The target was the ascorbate-specific phosphotransferase enzyme IIB component from Bacillota.

Target sequence: MANKRLTVLTVCGAGVGSSLMVKMNAEDILSKLGIKAKIINSDVTSAKGNTADILVTTMDIYKLIKDINVKQVVILDNPVSAKELEEKLIPAYEKALC

Starting antibody Fv (heavy chain H: and light chain L:, each numbered sequentially): VH: QVQLVQSGAEVKKPGESVKVSCKASGYTFTDDNMHWVRQAPGQGLEWMGWINPKKGYTQYNEKFKGRVTITADKSTSTAYMELSSLRSEDTAVYYCARVEDDDDYWGQGTTVTVSS VL: DIQMTQSPSSLSASVGDRVTITCKASQNVVKFLAWYQQKPGKAPKLLISSASTLASGVPSRFSGSGSGTDFTLTISSLQPEDFATYFCQQDRRYLITFGQGTKVEIK

Backbone model:
Amino acid sequence: MANKRLTVLTVCGAGVGSSLMVKMNAEDILSKLGIKAKIINSDVTSAKGNTADILVTTMDIYKLIKDINVKQVVILDNPVSAKELEEKLIPAYEKALC
Amino acid sequence: QVQLVQSGAEVKKPGESVKVSCKASGYTFTDDNMHWVRQAPGQGLEWMGWINPKKGYTQYNEKFKGRVTITADKSTSTAYMELSSLRSEDTAVYYCARVEDDDDYWGQGTTVTVSS
Amino acid sequence: DIQMTQSPSSLSASVGDRVTITCKASQNVVKFLAWYQQKPGKAPKLLISSASTLASGVPSRFSGSGSGTDFTLTISSLQPEDFATYFCQQDRRYLITFGQGTKVEIK
Repeated sequence: MANKRLTVLTVCGAGVGSSLMVKMNAEDILSKLGIKAKIINSDVTSAKGNTADILVTTMDIYKLIKDINVKQVVILDNPVSAKELEEKLIPAYEKALC
Repeated sequence: QVQLVQSGAEVKKPGESVKVSCKASGYTFTDDNMHWVRQAPGQGLEWMGWINPKKGYTQYNEKFKGRVTITADKSTSTAYMELSSLRSEDTAVYYCARVEDDDDYWGQGTTVTVSS
Repeated sequence: DIQMTQSPSSLSASVGDRVTITCKASQNVVKFLAWYQQKPGKAPKLLISSASTLASGVPSRFSGSGSGTDFTLTISSLQPEDFATYFCQQDRRYLITFGQGTKVEIK
């Protein structure tokens, strides 16, 4: 019942739409599991200005921000796949809580 | 400031249903999950389920799946728990609860008595 | 389902005693373990979340430890207001299960 609320930062692709889509999917996945999280989306140029526990991104974007200070990194091959996001985000979220 | 106010005590017969309400105030109702927990006389705590009021998602304790329905009305900031096919062992105090990572708020409890 | 077993079921202690309550999970719950206090006729109150994090306003005489399957709640110096029943609770992977409770009586 009493879970710590973590911050998830989504930075996927050059377009704002991909990062927003990943945010929406992450909100849906985590809320279906009863997990309360703060989820923010960003472009690559603003990413390091955010404070977050978990970064959700793609490999090509991660190479540009690899020194970002987060507890966990989730690399998506297909940023619009809710299935891939669920499979990778949930274990990362559990690990970040530890 | 944060308050959870539950509906009054209920006396029911076996086979009937009961619907308990939990009206929230002092926070944004859609920001947090609402849990339902019951306690039979002299017994421990038993989690029944939760609802996400923003999206309507629910999760139930498997023991109660098929008999319990948890709903939320965003317009009145009220959560509901309905338990059907009541039996004498459903006699308990029923609580709603909102729990953050370092803070918790509980309703006052609703006594449901199931007897013939 | 994950079963939570508390020990002891009840205990009696004097004011100032160190009290230890254990909670064992049937499966690994990592650190997704909370402790609640309940006084007669009252709703439960959160004491500890994530195995060891004190909830807001909880006195520092309460502490929690453990991970995996074995967890401990400790009251370093029992006070008269600590007469209550204590419950552990796990919430790993969408399921919530309470332990059966430990009643602490003050002599």

All structures and binding effects here came from computation and should not be taken as laboratory results.

## Candidate 1: heavy CDR2

H:Trp50 was mutated to Pro. The tryptophan had rested against target Lys32, Leu33 and Gly34. Compared with the starting design, predicted binding came out equivalent.

Proline made no lasting contact, while hydrogen bonds shifted elsewhere, including a new one from H:Asp32 to target Asn3. Those adjustments may have offset the missing ring. The starting design was retained.

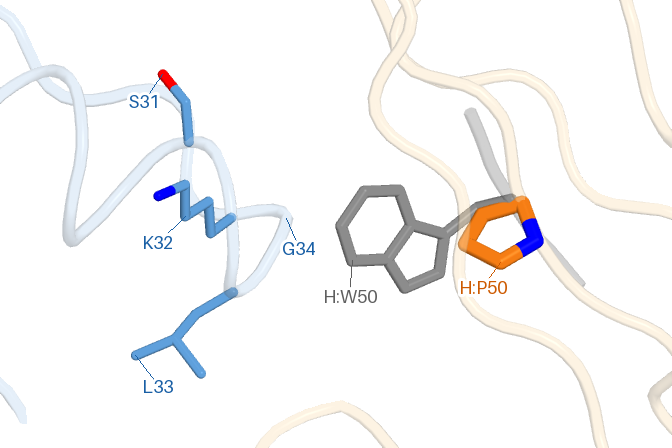
H:Trp50 to Pro near target Lys32, Leu33 and Gly34, with the old side chain gray, the new one orange and target residues blue. The close-ups each come from a single predicted structure, whose polar contacts are dashed; the text goes by what most predictions agree on, which may be fewer bonds.

## Candidate 2: heavy CDR2 and light CDR3

This candidate combined H:Tyr57 to Leu with L:Arg93 to His. The tyrosine had hydrogen-bonded to target Asp28 and lain against Asp28, Ser31 and Lys32, while the arginine had formed a salt bridge with target Glu94. I'd call the pair a big loser for predicted binding.

The complex could not be modelled reliably. Leucine has no hydroxyl and histidine is mostly uncharged, so polar anchors on both chains were probably lost, though the blame could not be divided. Both mutations were dropped.

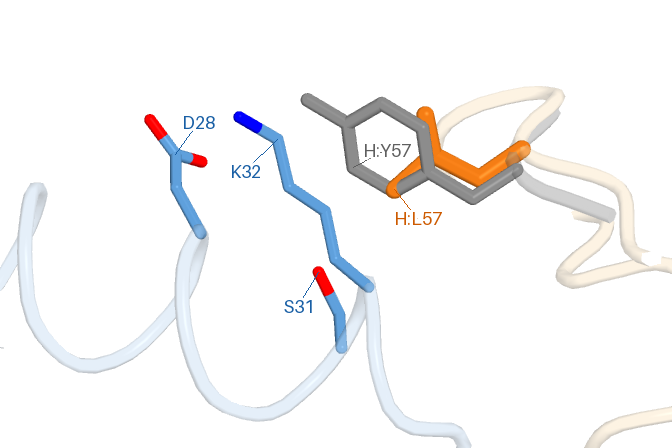
H:Tyr57 to Leu beside target Asp28, Ser31 and Lys32.

## Candidate 3: light CDR3

L:Tyr94, which leaned on target Leu33, was changed to Arg. In silico, the mutation left affinity about the same.

Arginine touched Leu33 too, presumably because the hydrocarbon part of its long side chain could stand in for the ring. It was not kept.

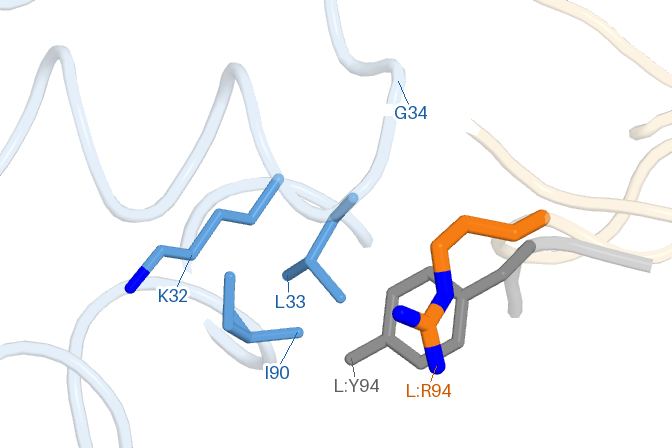
L:Tyr94 to Arg near target Lys32, Leu33, Gly34 and Ile90.

## Candidate 4: heavy CDR1 and CDR2

H:Asp32 to Gly was paired with H:Tyr57 to Glu. The aspartate had made a salt bridge with target Lys36, and the tyrosine had covered target Asp28, Ser31 and Lys32. When it came to this pair, predicted binding got worse.

No trustworthy binding geometry emerged. Glycine could not form the salt bridge, and glutamate may have been repelled by Asp28. Both candidates lacking H:Tyr57 had fared poorly, which suggested that the ring mattered, but each carried a second mutation. The starting design remained the best so far.

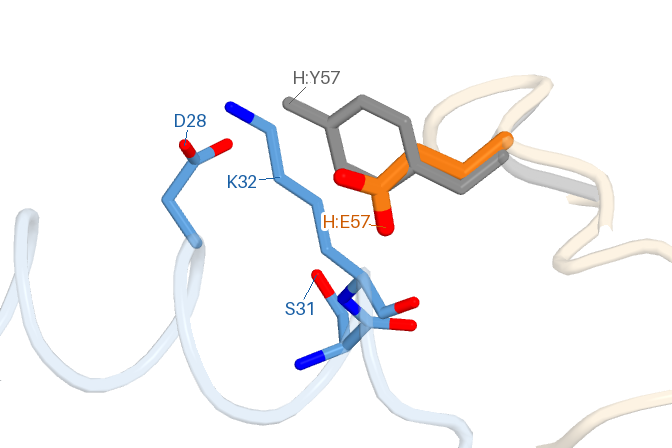
H:Tyr57 to Glu, laid onto the earlier design's pose, with target Asp28, Ser31 and Lys32.

## Candidate 5: heavy CDR2

H:Asn52, which only grazed target Ser31, was mutated to Asp. The effect on binding was modelled, and the call was favorable.

Aspartate hydrogen-bonded to Ser31 and formed a salt bridge with target Lys36. The backbones of H:Thr30 and H:Asp31 also picked up hydrogen bonds to target Lys36 and Arg5, respectively, although H:Val99 lost its bond to Lys36. The likely benefit was a negative charge placed next to the lysine with almost no change in size. This became the best design so far.

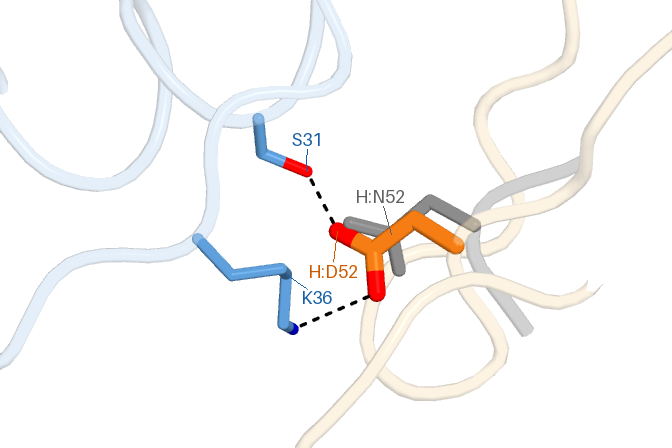
H:Asn52 to Asp with target Ser31 and Lys36.

## Candidate 6: light CDR2

L:Ser50, which had no consistent contact with the target, was changed to Pro. The resulting binder was predicted to be on par with the best design so far.

Proline did not engage the target either, so its rigidity apparently had little to act on. Serine stayed.

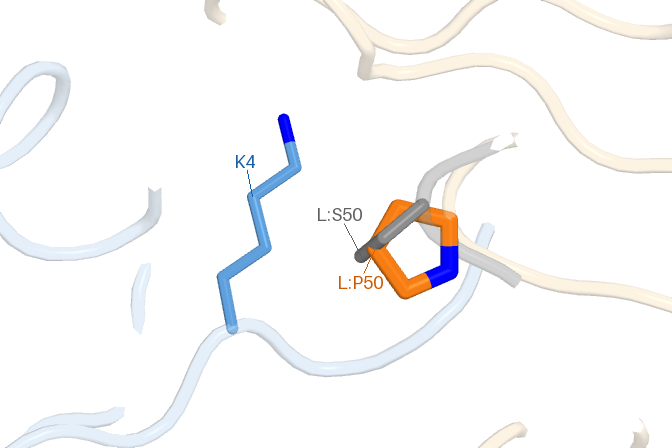
L:Ser50 to Pro, shown with target Lys4.

## Candidate 7: light CDR2 and CDR3

L:Ser50 to Gly was combined with L:Tyr94 to His. The serine had stood clear of the target, and the tyrosine had touched target Leu33. Against the best design so far, computed binding was roughly equivalent.

Glycine remained out of contact and histidine still met Leu33. Since Tyr, Arg and His all made that contact, L:94 seemed undemanding about side-chain chemistry. Neither mutation was carried forward.

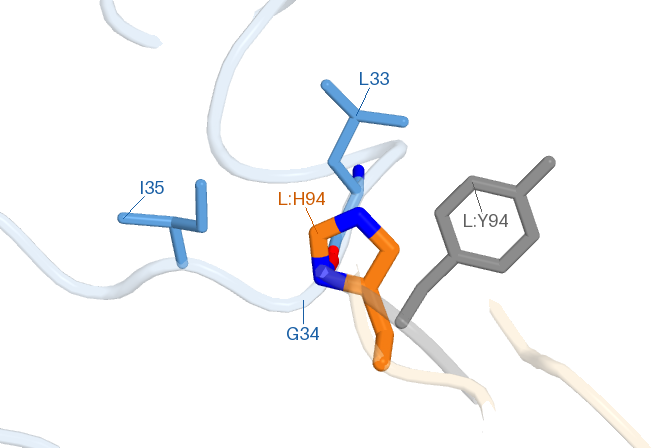
L:Tyr94 to His near target Leu33, Gly34 and Ile35.

## Candidate 8: light CDR1

L:Phe32, whose ring sat against target Glu94 and Leu97, was mutated to Lys. I'd call this one neutral for predicted binding.

Lysine just brushed Leu33's neighbor on the surface, Leu97, and formed no salt bridge with Glu94. The ring's packing therefore seemed to contribute little, and the mutation was set aside.

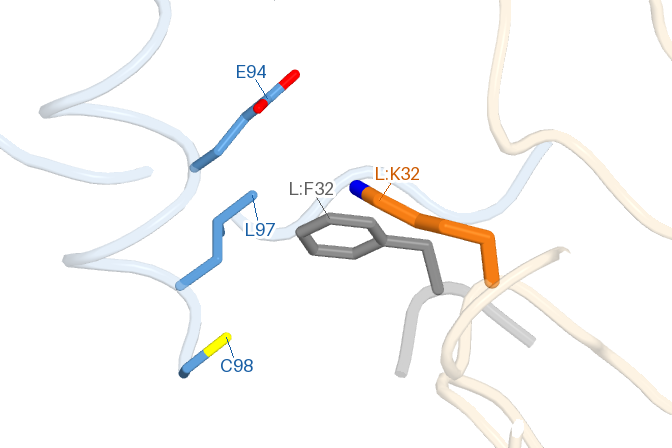
L:Phe32 to Lys near target Glu94, Leu97 and Cys98.

## Candidate 9: heavy CDR1 and CDR2

H:Asp32 to Tyr came together with H:Lys55 to Arg. In the best design so far, the aspartate had a hydrogen bond to target Asn3 and a salt bridge with target Arg5, while the lysine lay against target Glu27. In silico, the pair raised affinity.

The new arginine formed salt bridges with both Glu27 and Asp28 of the target, whereas the tyrosine only skimmed Arg5 and Lys36. Arginine's broad guanidinium group plausibly suited the adjacent acids, but neither mutation was tested alone, so the credit belonged to the pair. Both joined H:Asp52 in the best design so far.

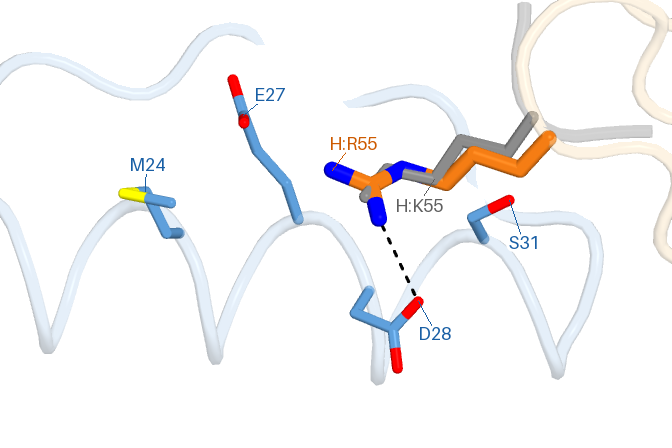
H:Lys55 to Arg with target Met24, Glu27, Asp28 and Ser31.

## Candidate 10: heavy CDR2

H:Asp52 was mutated to Ala. The aspartate had held target Ser31 by a hydrogen bond and target Lys36 by a salt bridge. Here, modelled binding got much worse.

Alanine hardly reached either partner. The H:Thr30 backbone bond to Lys36 also disappeared, and H:Arg55 and H:Tyr57 no longer nestled against target Asp28. With aspartate outperforming both asparagine and alanine, the carboxylate appeared to anchor this loop and support its neighbors. H:Asp52 stayed.

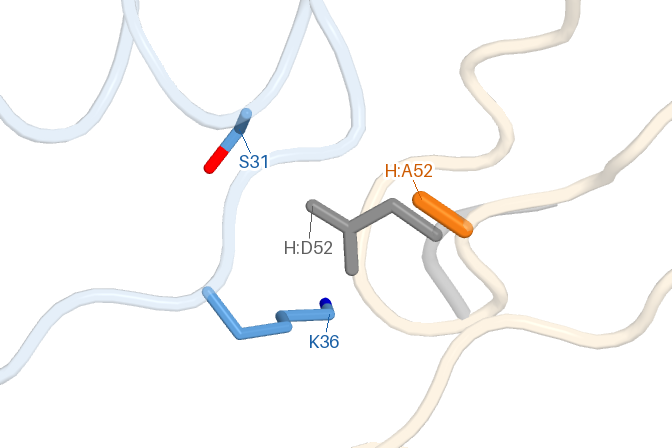
H:Asp52 to Ala with target Ser31 and Lys36.

## Candidate 11: heavy CDR3 and light CDR3

H:Ala97 to Ile was paired with L:Arg92 to Glu. The alanine had been in marginal contact with target Met1, and the arginine had formed a salt bridge with target Glu94. The predicted effect on binding was strongly unfavorable.

Isoleucine made fuller contact with Met1, but the new glutamate let go of the target, and H:Glu100 lost its salt bridge with target Arg5. Reversing the charge opposite Glu94 was a plausible cause, though the bulkier isoleucine could also have disturbed the fit. Neither was kept.

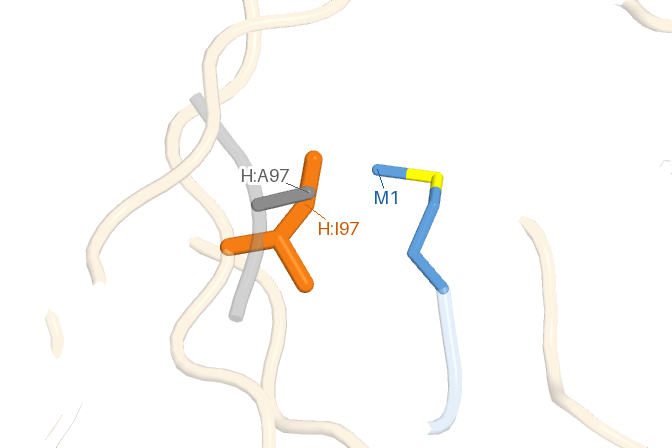
H:Ala97 to Ile beside target Met1.

## Candidate 12: heavy CDR3 and light CDR3

H:Glu100 and L:Ile96 were both mutated to Trp. The glutamate had paired with target Arg5, and the isoleucine had pressed against target Met1. This binder was predicted to be poorer than the best design so far.

H:Trp100 spread across target Asn3, Lys4, Arg5 and Lys36, but L:Trp96 made no persistent contact. H:His35 also lost touch with Met1, and H:Asp52 lost its bond to target Ser31. The extra surface apparently did not make up for a missing salt bridge and a disturbed Met1 pocket, whichever mattered more. The pair was discarded.

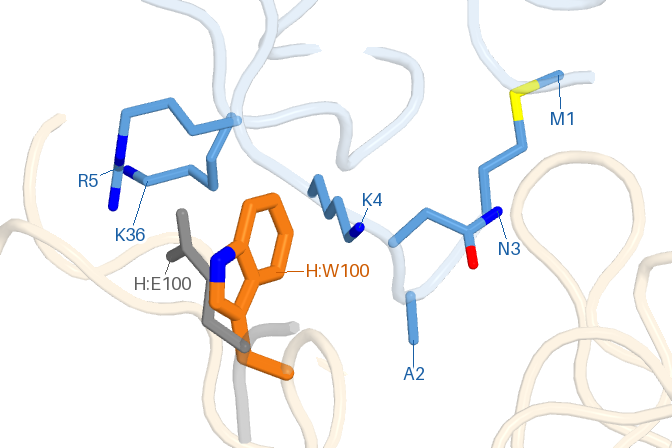
H:Glu100 to Trp with target Asn3, Lys4, Arg5 and Lys36.

## Candidate 13: heavy CDR1

H:His35, one of the residues surrounding target Met1, was changed to Val. Relative to the best design so far, predicted binding was about equal.

Valine still touched Met1. H:Asn33 and H:Trp50 gained contact with it as H:Trp106 and L:Gln89 lost theirs, suggesting that the methionine simply resettled against a smaller side chain. Histidine was retained.

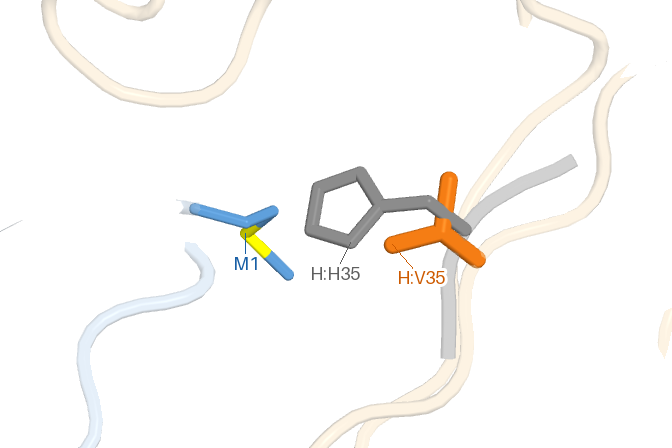
H:His35 to Val beside target Met1.

## Candidate 14: light CDR3

L:Asp91 was mutated to Asn. The aspartate had lain against target Met1 and hydrogen-bonded to the backbones of Met1 and Ala2, as well as to Asn3. I'd call the mutation a winner for predicted binding.

Asparagine kept the bonds to Met1 and Asn3, lost the one to Ala2, and added a bond from its own backbone to Asn3. Meanwhile, H:Val99 paired backbone to backbone with target Ala2, and H:Asp101 lost such a pairing with Asn3. A neutral amide, which both donates and accepts hydrogen bonds and is easier to bury than a carboxylate, may have suited this enclosed spot. L:Asn91 entered the best design so far.

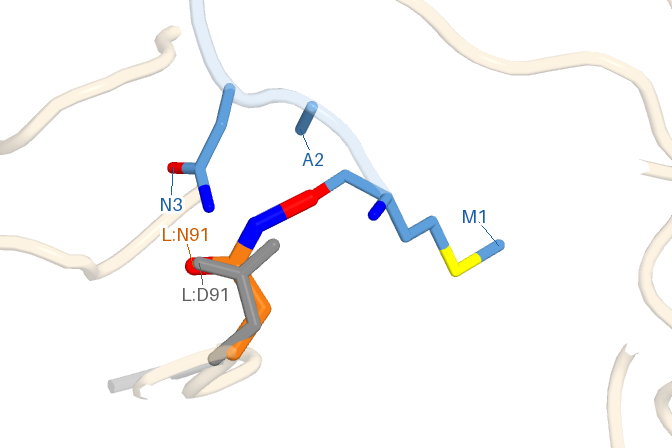
L:Asp91 to Asn with target Met1, Ala2 and Asn3.

## Candidate 15: heavy CDR1

H:Tyr32, by then resting against target Arg5, was changed to His. In silico, this lowered affinity.

Histidine hydrogen-bonded to Arg5 instead of lying against it, and the backbone pairing of H:Val99 with target Ala2 was lost. The larger tyrosine ring may have offered the arginine a better surface than a polar contact could replace. Tyrosine stayed.

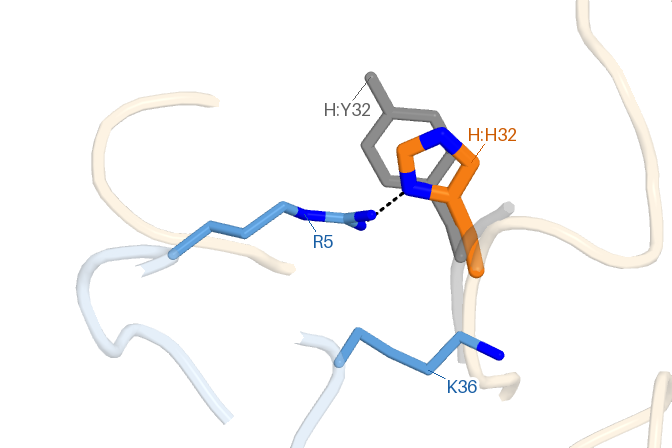
H:Tyr32 to His near target Arg5 and Lys36.

## Candidate 16: heavy CDR1

H:Asn33 was mutated to Asp. The asparagine had hydrogen-bonded to the backbone of target Gly34 and touched target Lys36. With this mutation, predicted binding got far worse.

Aspartate gained a salt bridge with Lys36 but gave up the Gly34 bond, and the H:Thr30 backbone bond to Lys36 went too. Asparagine's amide had probably served as a donor, which a carboxylate cannot do, and with H:Asp52 already pairing with Lys36, another acid may have added little. The mutation was rejected.

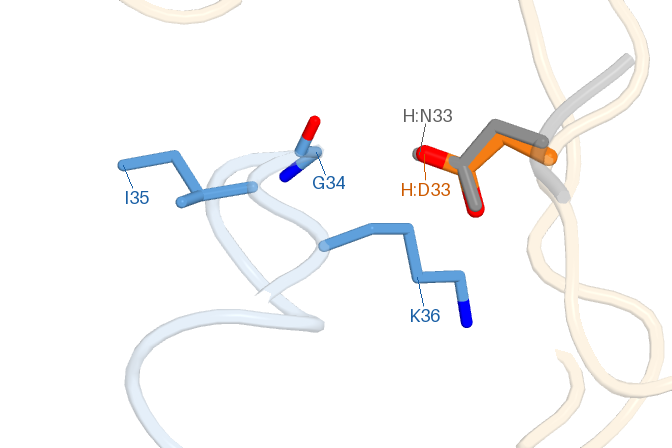
H:Asn33 to Asp with target Gly34, Ile35 and Lys36.

## The best design and what the target wanted

Candidate 14 was the best overall, carrying H:Asp32 to Tyr, H:Asn52 to Asp, H:Lys55 to Arg and L:Asp91 to Asn. Its interface was modelled with confidence, and it was predicted to bind far better than the starting design.

Final sequences: VH: QVQLVQSGAEVKKPGESVKVSCKASGYTFTDYNMHWVRQAPGQGLEWMGWIDPKRGYTQYNEKFKGRVTITADKSTSTAYMELSSLRSEDTAVYYCARVEDDDDYWGQGTTVTVSS VL: DIQMTQSPSSLSASVGDRVTITCKASQNVVKFLAWYQQKPGKAPKLLISSASTLASGVPSRFSGSGSGTDFTLTISSLQPEDFATYFCQQNRRYLITFGQGTKVEIK

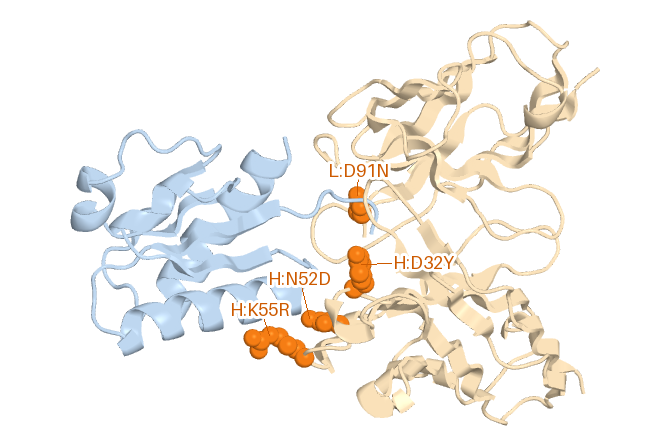
The whole final complex, with the target pale blue, the binder pale orange and the side chains that differ from the start as orange spheres.

The predictions most clearly favored a precise polar arrangement around target Ser31, Gly34 and Lys36, with an aspartate at H:52 and a neutral amide at H:33. At the target's N-terminal end, they favored asparagine over aspartate at L:91, facing Met1 and Asn3, and tyrosine over histidine at H:32, against Arg5.

With less certainty, since the evidence came from paired mutations, they favored arginine at H:55 for target Glu27 and Asp28, tyrosine at H:57 for the same helix, and arginines at L:92 and L:93 for target Glu94. The same caution applied to keeping glutamate at H:100 for Arg5 and modest side chains at H:97 and L:96 around Met1. H:35, H:50, L:32, L:50 and L:94 tolerated the substitutions tried, without a predicted gain.

The things to avoid, on these predictions, were removing the H:52 carboxylate, trading the Gly34 backbone bond for another salt bridge, and probably placing acids opposite the target's acids or crowding Met1.